# Side-chain preferences of a minibinder against a bacterial BD-FAE-like domain-containing protein

The starting design is a minibinder of 73 residues that lays one strand alongside a strand of its target and rests two helices on the largely hydrophobic surface nearby. The target is a bacterial BD-FAE-like domain-containing protein, and the sequence used may be a single domain of it.

Target sequence: MSYDIKVEDVEYIRHAGAPLLARLYRPQGTGPFPIMVELHGGAWCRSDRLADKVIHEPLARSGVIVAAPDWRQPPVAPYPASFQDIHYAIRWLKARANDLGSRPDMVGSMGN

Starting design: DPDDPNTVYVPDKEGGRTYWLYFDGPNNSPEVRRLMRRVLELMAAGASDDPAAAAEVARLLKRIMVILWGLPN

Modelled complex:
Amino acid sequence: MSYDIKVEDVEYIRHAGAPLLARLYRPQGTGPFPIMVELHGGAWCRSDRLADKVIHEPLARSGVIVAAPDWRQPPVAPYPASFQDIHYAIRWLKARANDLGSRPDMVGSMGN
Amino acid sequence: DPDDPNTVYVPDKEGGRTYWLYFDGPNNSPEVRRLMRRVLELMAAGASDDPAAAAEVARLLKRIMVILWGLPN
Repeated sequence: MSYDIKVEDVEYIRHAGAPLLARLYRPQGTGPFPIMVELHGGAWCRSDRLADKVIHEPLARSGVIVAAPDWRQPPVAPYPASFQDIHYAIRWLKARANDLGSRPDMVGSMGN
Repeated sequence: DPDDPNTVYVPDKEGGRTYWLYFDGPNNSPEVRRLMRRVLELMAAGASDDPAAAAEVARLLKRIMVILWGLPN
């Protein structure tokens, strides 16, 4: 089955007035849709490699919520800020899973 | 955690980094773990730069989720 998708950037945390966004690729329709968190190096919200686009959109069209959070990196903030932001983003998604058309226990993640 | 049955690791084809894949919940399926390795092998081989391989990654990820969580195709 193929779903229409809505792409949106949402704030998941704010540090000293500066928001961090996650790009969500949301299938439209009847769920529940699982969530895949994509944790590739770099800021998903500000730039896309071609292959990232060609993975995120087909996965979302198949009925998966794809979430690509941005996080703090040096020089903005040193380790462990990046880990803290990523951990918070996953918990933020789980807390909102039902409202997003998902379930809290259907979350996966992938990274390098 | 190398002992976590829900996480698979594959080294980059150039040896510089490790790709990983995780799914919530128990995973007792050898088929799912094989599919997870195949996804990571495609990613390590450069699926990000190859639209056909990227499409295969997306299909395999969904298949894993269907198997693990009993989702419709």

All structures and changes in binding described here are computational predictions, and none has been measured.

The binder's second strand and the loop after it form backbone hydrogen bonds from W20, Y22 and D24 to target G111, S109 and V107, respectively. D24 also makes a salt bridge with target K94. Along the binder's second helix, A54, A58, L61 and K62 face the target helix that carries V54, I55, P58, L59 and S62. Further on, binder M65, W69 and L71 gather around target P34. Each mutant is made from and compared with the reference, meaning the best design so far, which is initially the starting design.

## 1. W69Y

W69Y has no appreciable predicted effect. The tryptophan, in the binder's second helix, lies against target P34, M106 and V107. Tyrosine keeps the first two contacts, while binder F23 gains one with target G108 and binder L40 with target M110. A smaller aromatic ring appears adequate here, but the reference stays as it is.

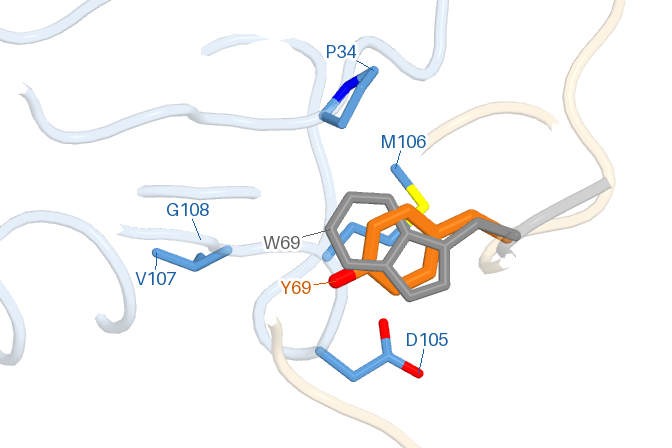
W69Y, with the old side chain in gray, the new one in orange, and target residues including P34, M106 and V107 in blue. The close-ups each come from a single predicted structure, whose polar contacts are dashed; the description keeps to bonds found in a majority of the models.

## 2. R17F+A58E

R17F+A58E gives a large predicted loss and is discarded. In the reference, the binder's loop residue R17 touches target N112, and A58 sits against target P58 and L59. The mutant cannot be placed reliably on the target, so its contacts are unknown. A charged glutamate plausibly fits poorly where a methyl group meets nonpolar residues, although R17F may also contribute.

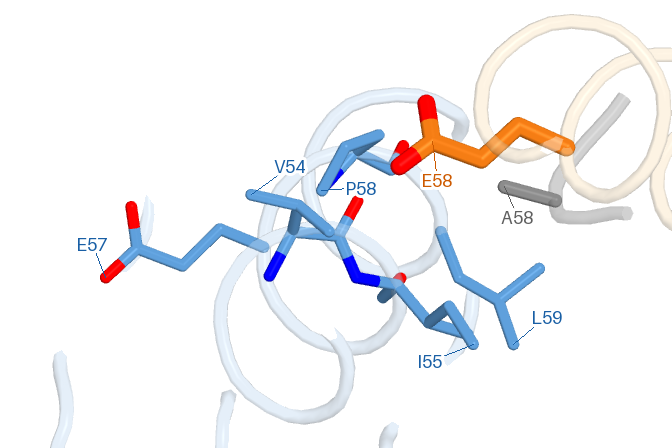
A58E near target P58 and L59, with the mutant superimposed on the pose of the reference.

## 3. L21K+A58T

L21K+A58T is far inferior by the score. Binder L21 normally reaches from the second strand to target M110, but this mutant has no dependable binding mode to compare. Lysine would bring a charge to a hydrophobic contact, and the branched threonine could crowd target P58 and L59 while suiting the helix less well than alanine. Either could explain the result, and neither is kept.

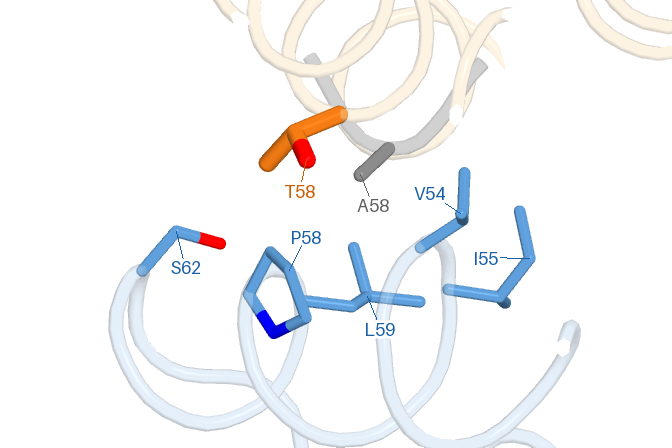
A58T beside target I55, P58 and L59.

## 4. F23I+K62S

The predicted effect of F23I+K62S is strongly negative. Binder F23 rests on target M36, which isoleucine only grazes. Serine at binder position 62 loses the lysine's hydrogen bond to the backbone of target S62. Binder D24 also gives up its packing against target D105 and V107 and a hydrogen bond to the latter. The end of the paired strand seems to loosen, though the share of each substitution is unknown.

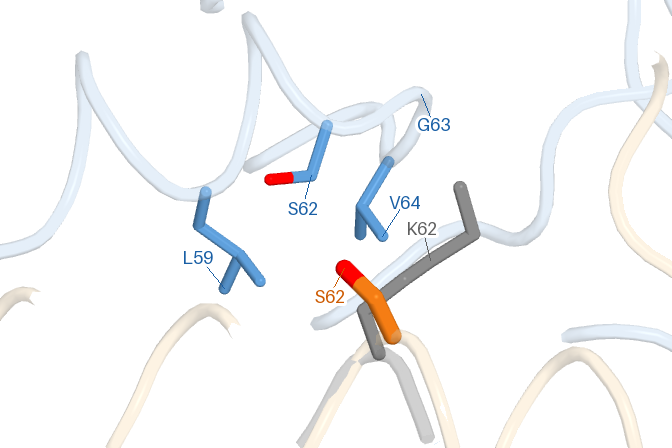
K62S facing target L59, S62 and V64.

## 5. Y22D+W69Y

Y22D+W69Y is about level with the reference by the score and is not adopted. Binder Y69 behaves as it does alone, and aspartate at position 22 preserves the backbone hydrogen bond to target S109. That bond uses no side-chain atoms, which probably explains why so different a residue is tolerated.

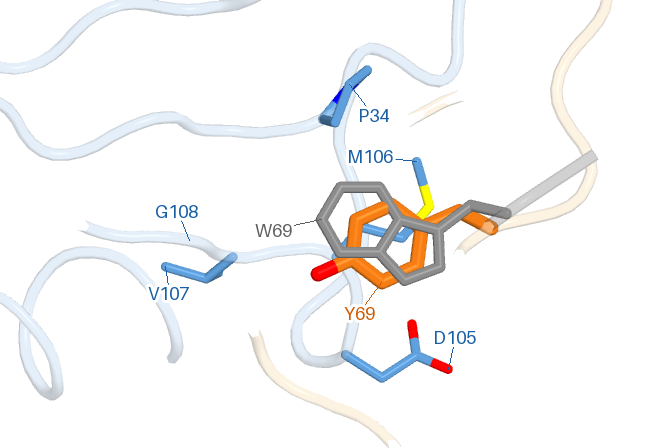
W69Y in the double mutant, with target P34, M106 and V107.

## 6. A54G

A54G produces a predicted gain and becomes the reference. The alanine, early in the binder's second helix, presses against target V54 and I55, whereas glycine scarcely meets them. Removing the methyl group may let the two helices settle together more comfortably. Binder L40 also gains contact with target M110, but it does so without benefit in the first mutant, so the contacts alone do not explain the gain.

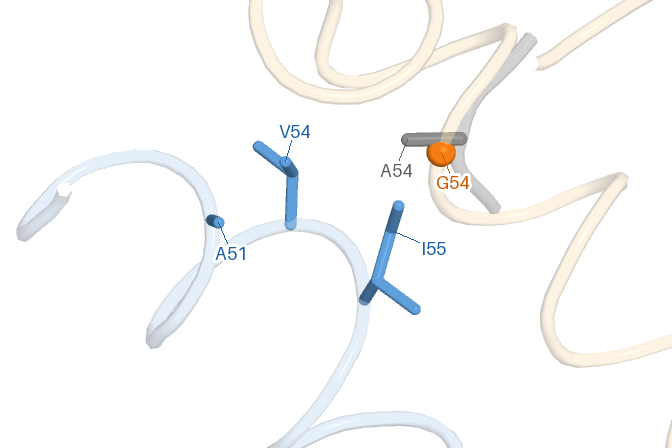
A54G opposite target A51, V54 and I55.

## 7. W69L

A large predicted loss follows from W69L. Leucine retains target M106 but no longer reaches P34 or V107. Despite some new contacts elsewhere, binder D24 loses its hydrogen bonds to target V107, and binder W20 leaves target M110. Since tyrosine keeps the proline contact and is tolerated, an aromatic face against target P34 seems to matter, perhaps by steadying the nearby strand pairing.

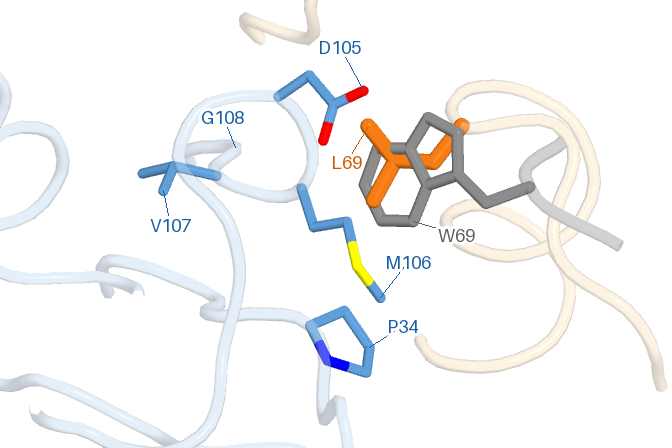
W69L among target P34, M106 and V107.

## 8. P2D+Y19H

P2D+Y19H is superior by the score, and both substitutions join A54G in the reference. Binder position 2 lies in a loop and has no persistent target contact with either residue. On the second strand, histidine still lies against target N112 but lacks the hydrogen bond that Y19 makes in the A54G design. Target M110 gains contact with binder L61 and loses it with binder L40. These changes offer no clear cause, and neither substitution can be credited separately.

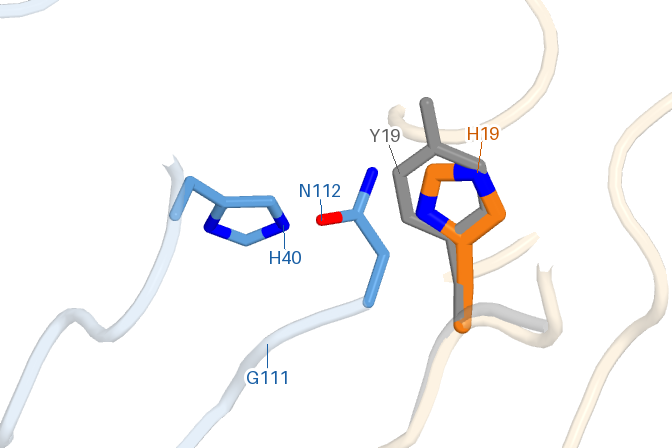
Y19H near target H40, G111 and N112.

## 9. K62R

For K62R the predicted effect is negative, so lysine stays. Arginine maintains the hydrogen bond from the binder's second helix to the backbone of target S62 and adds packing against that residue. With both charge and bond conserved, the contacts leave the loss unexplained.

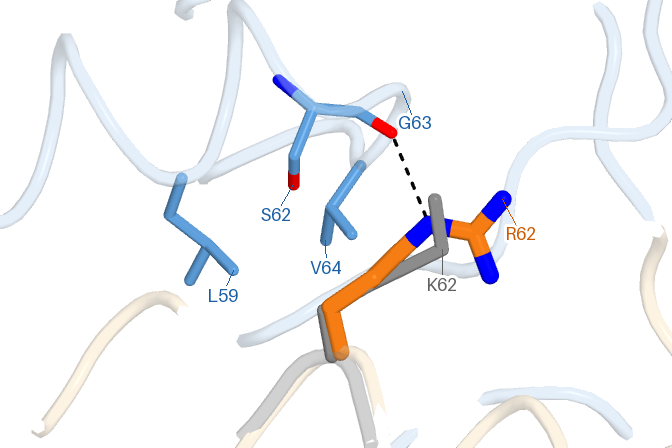
K62R beside target S62, G63 and V64.

## 10. K62E

K62E brings a predicted loss. Glutamate touches target S62 but cannot donate a hydrogen bond to its backbone as lysine does. This may contribute, yet arginine keeps the bond and also fares worse, so the preference appears to be for lysine in particular.

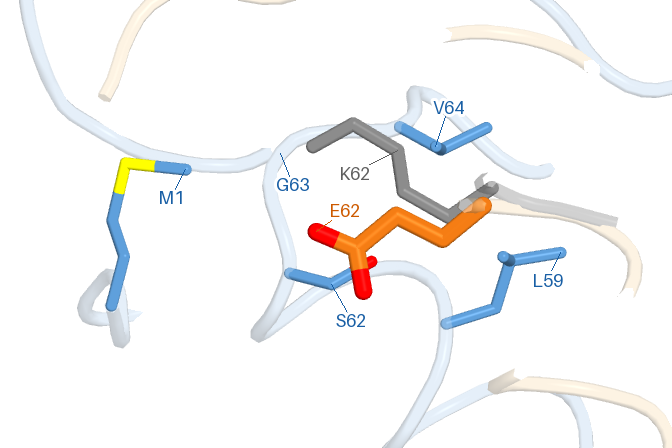
K62E with target M1, L59, S62 and V64.

## 11. D49Q

D49Q yields neither a predicted gain nor a loss and is not retained. The aspartate, in a binder loop, only brushes target L50. Glutamine makes fuller contact with it and forms a hydrogen bond to target D48. Such a bond may be worth little at the rim of an interface, where water competes for the same groups.

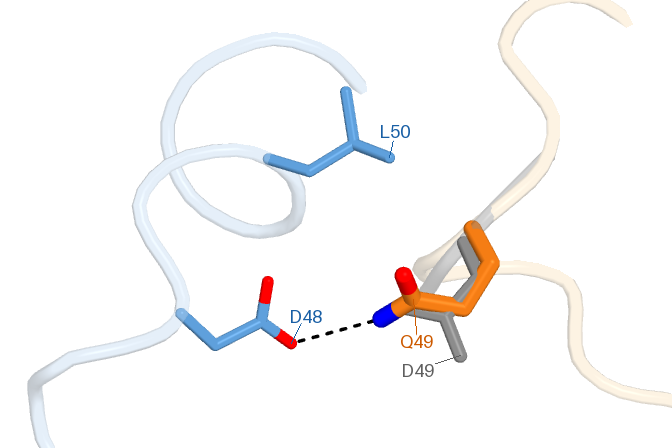
D49Q next to target D48 and L50.

## 12. W20F+W69Y

The predicted effect of W20F+W69Y is neutral, leaving the reference unchanged. Phenylalanine on the binder strand loses target L39 but still covers target S109, M110 and G111 and keeps the backbone bond to G111. Binder Y69 again meets target P34 and M106. Smaller aromatic rings seem able to supply most of the useful packing at both sites.

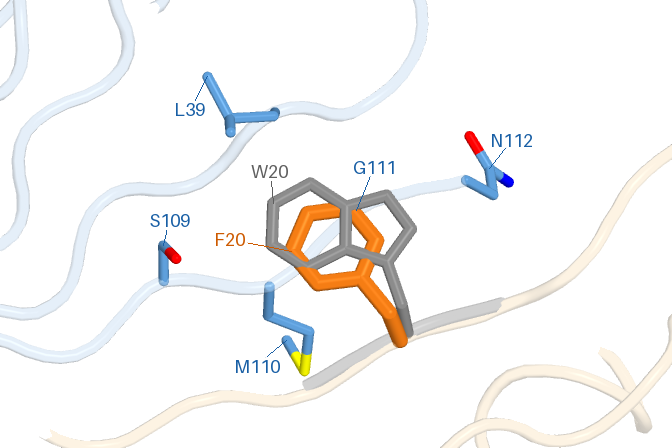
W20F against target L39, S109, M110 and G111.

## 13. H19T

H19T is inferior by the score. Histidine lies against target N112, while the shorter threonine makes only glancing contact with target G111 and N112. Threonine generally suits a strand, so the likelier cost is the loss of a ring that reaches the asparagine, as both histidine and tyrosine do.

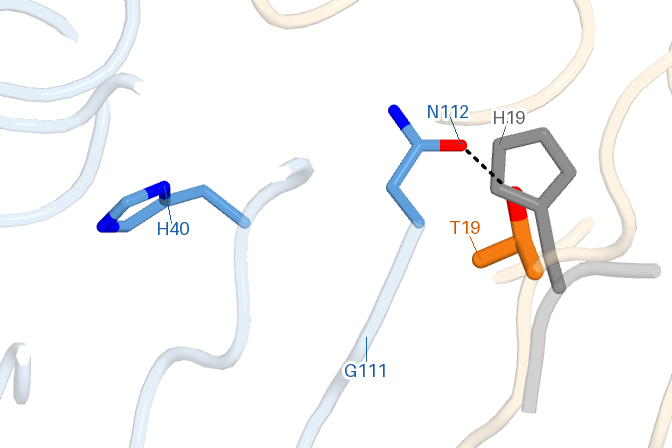
H19T near target H40, G111 and N112.

## 14. W20F+G25H

W20F+G25H results in a predicted loss. Binder F20 keeps its backbone bond but no longer lies against target S109. Binder R17 loses target N112, while W69 gains a hydrogen bond to the backbone of target D105. Position 25, in a binder loop, has no lasting target contact before or after. Because W20F is tolerated alongside W69Y, suspicion falls on G25H, which may restrict a loop that relies on glycine's flexibility, but it is not tested alone.

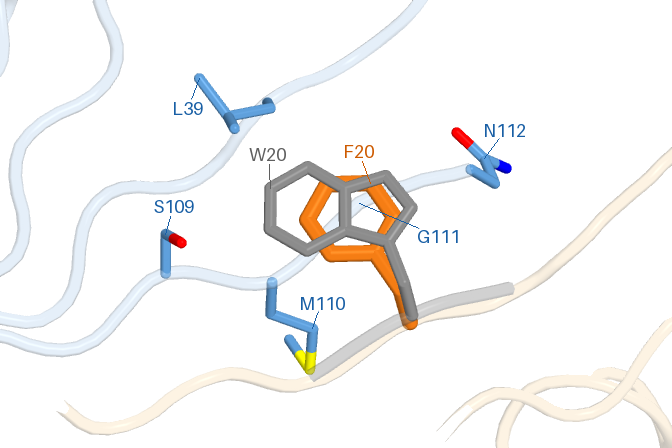
W20F in the mutant that also carries G25H, with target L39, S109, M110 and G111.

## 15. M43W+S48F

With M43W+S48F, the predicted effect is negative. M43, in the binder's first helix, contacts target H40, I55 and M110. Tryptophan keeps only M110 and turns toward target G111 and N112. In the following binder loop, phenylalanine replaces a lightly engaged serine and meets target E38, A51 and I55. The added bulk may fit less well than the flexible methionine and small serine, though the two effects cannot be separated.

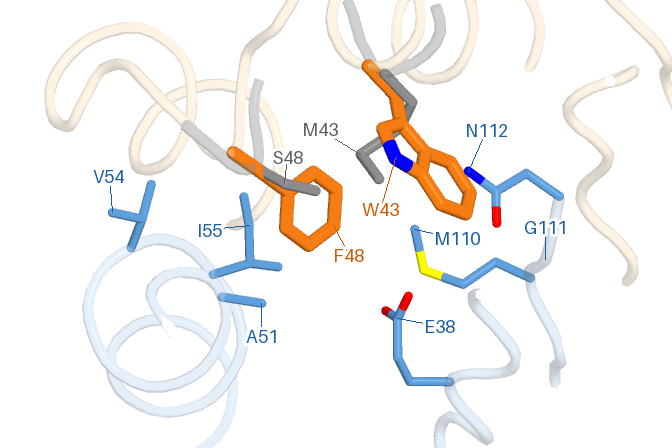
M43W and S48F with target residues including E38, A51, I55 and M110.

## 16. Y22A+S48I

By the score, Y22A+S48I is inferior to the reference. Alanine preserves the backbone bond to target S109, and isoleucine adds packing against target S47 and A51. Both mutants that enlarge binder S48 fare worse, which suggests a preference for a small or polar residue there. Alanine could also weaken the strand, although the tolerance of aspartate at position 22 makes that less persuasive.

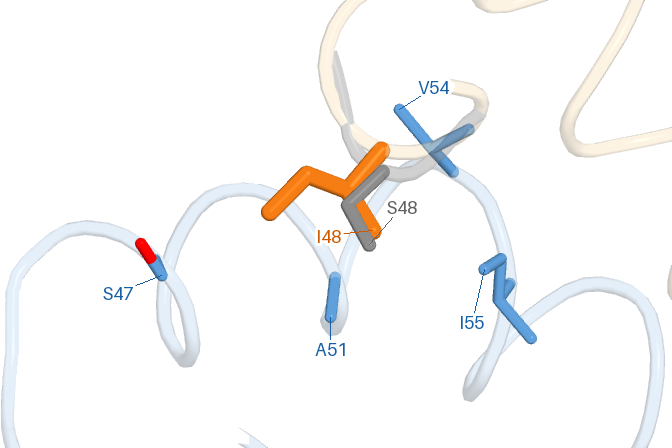
S48I beside target S47, A51, V54 and I55.

## 17. T18N+L21K

T18N+L21K incurs a large predicted loss. Binder position 18 makes only marginal contact in either form, but lysine gives up the leucine's close fit against target M110. Binder R17 loses target N112, binder W20 loses target L39 and S109, and binder D49 approaches the like charge of target D48. L21K is common to this mutant and the third, making a charge at this hydrophobic site the likely cause, although neither isolates it.

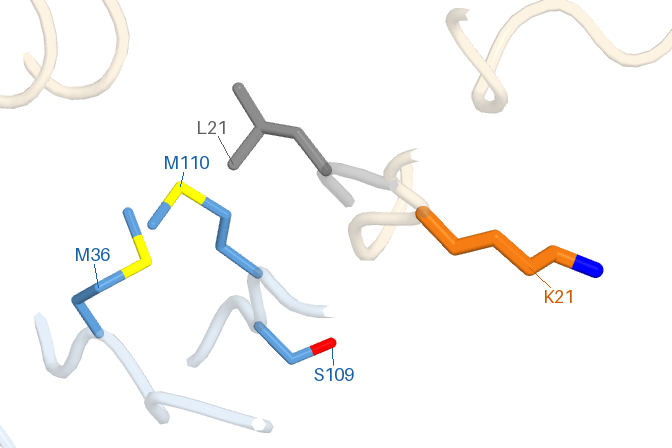
L21K facing target M36, S109 and M110.

## The final design and what the target favors

The best design is the eighth mutant, which carries P2D+Y19H+A54G. It is far superior to the start by the score, and its interface is predicted with confidence.

Final design: DDDDPNTVYVPDKEGGRTHWLYFDGPNNSPEVRRLMRRVLELMAAGASDDPAAGAEVARLLKRIMVILWGLPN

The original strand pairing remains. Around the new glycine, binder P51 and V57 now rest on target V54 and I55, respectively, and binder A55 forms a backbone hydrogen bond with target V54.

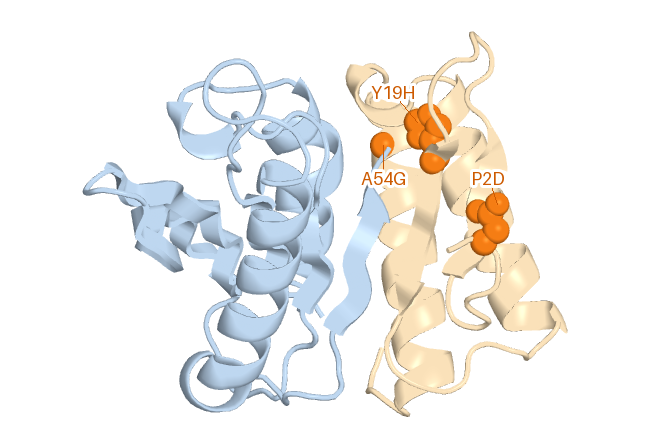
The final complex, with the target in pale blue, the binder in pale orange and the side chains that differ from the start as orange spheres.

The predictions favor a binder that pairs its backbone at positions 20, 22 and 24 with target G111, S109 and V107, and places D24 beside target K94. The side chain at 22 seems free to vary. Its neighbors appear more demanding, with a ring at 19 to reach target N112, an aromatic residue at 20, and hydrophobic L21 and F23 against target M110 and M36. On the second helix, the predictions favor glycine at 54, lysine at 62 and tryptophan or tyrosine at 69 over target P34. Binder L61, M65 and L71 provide further nonpolar contact, though alternatives to them are untested.

Single substitutions argue against leucine at 69, threonine at 19, and arginine or glutamate at 62. With less certainty, the double mutants argue against charge at 21, larger residues at 58, added bulk at 43 and 48, and replacing G25. Predicted binding to this target appears to depend more on intact strand pairing and closely fitted side chains than on adding contacts.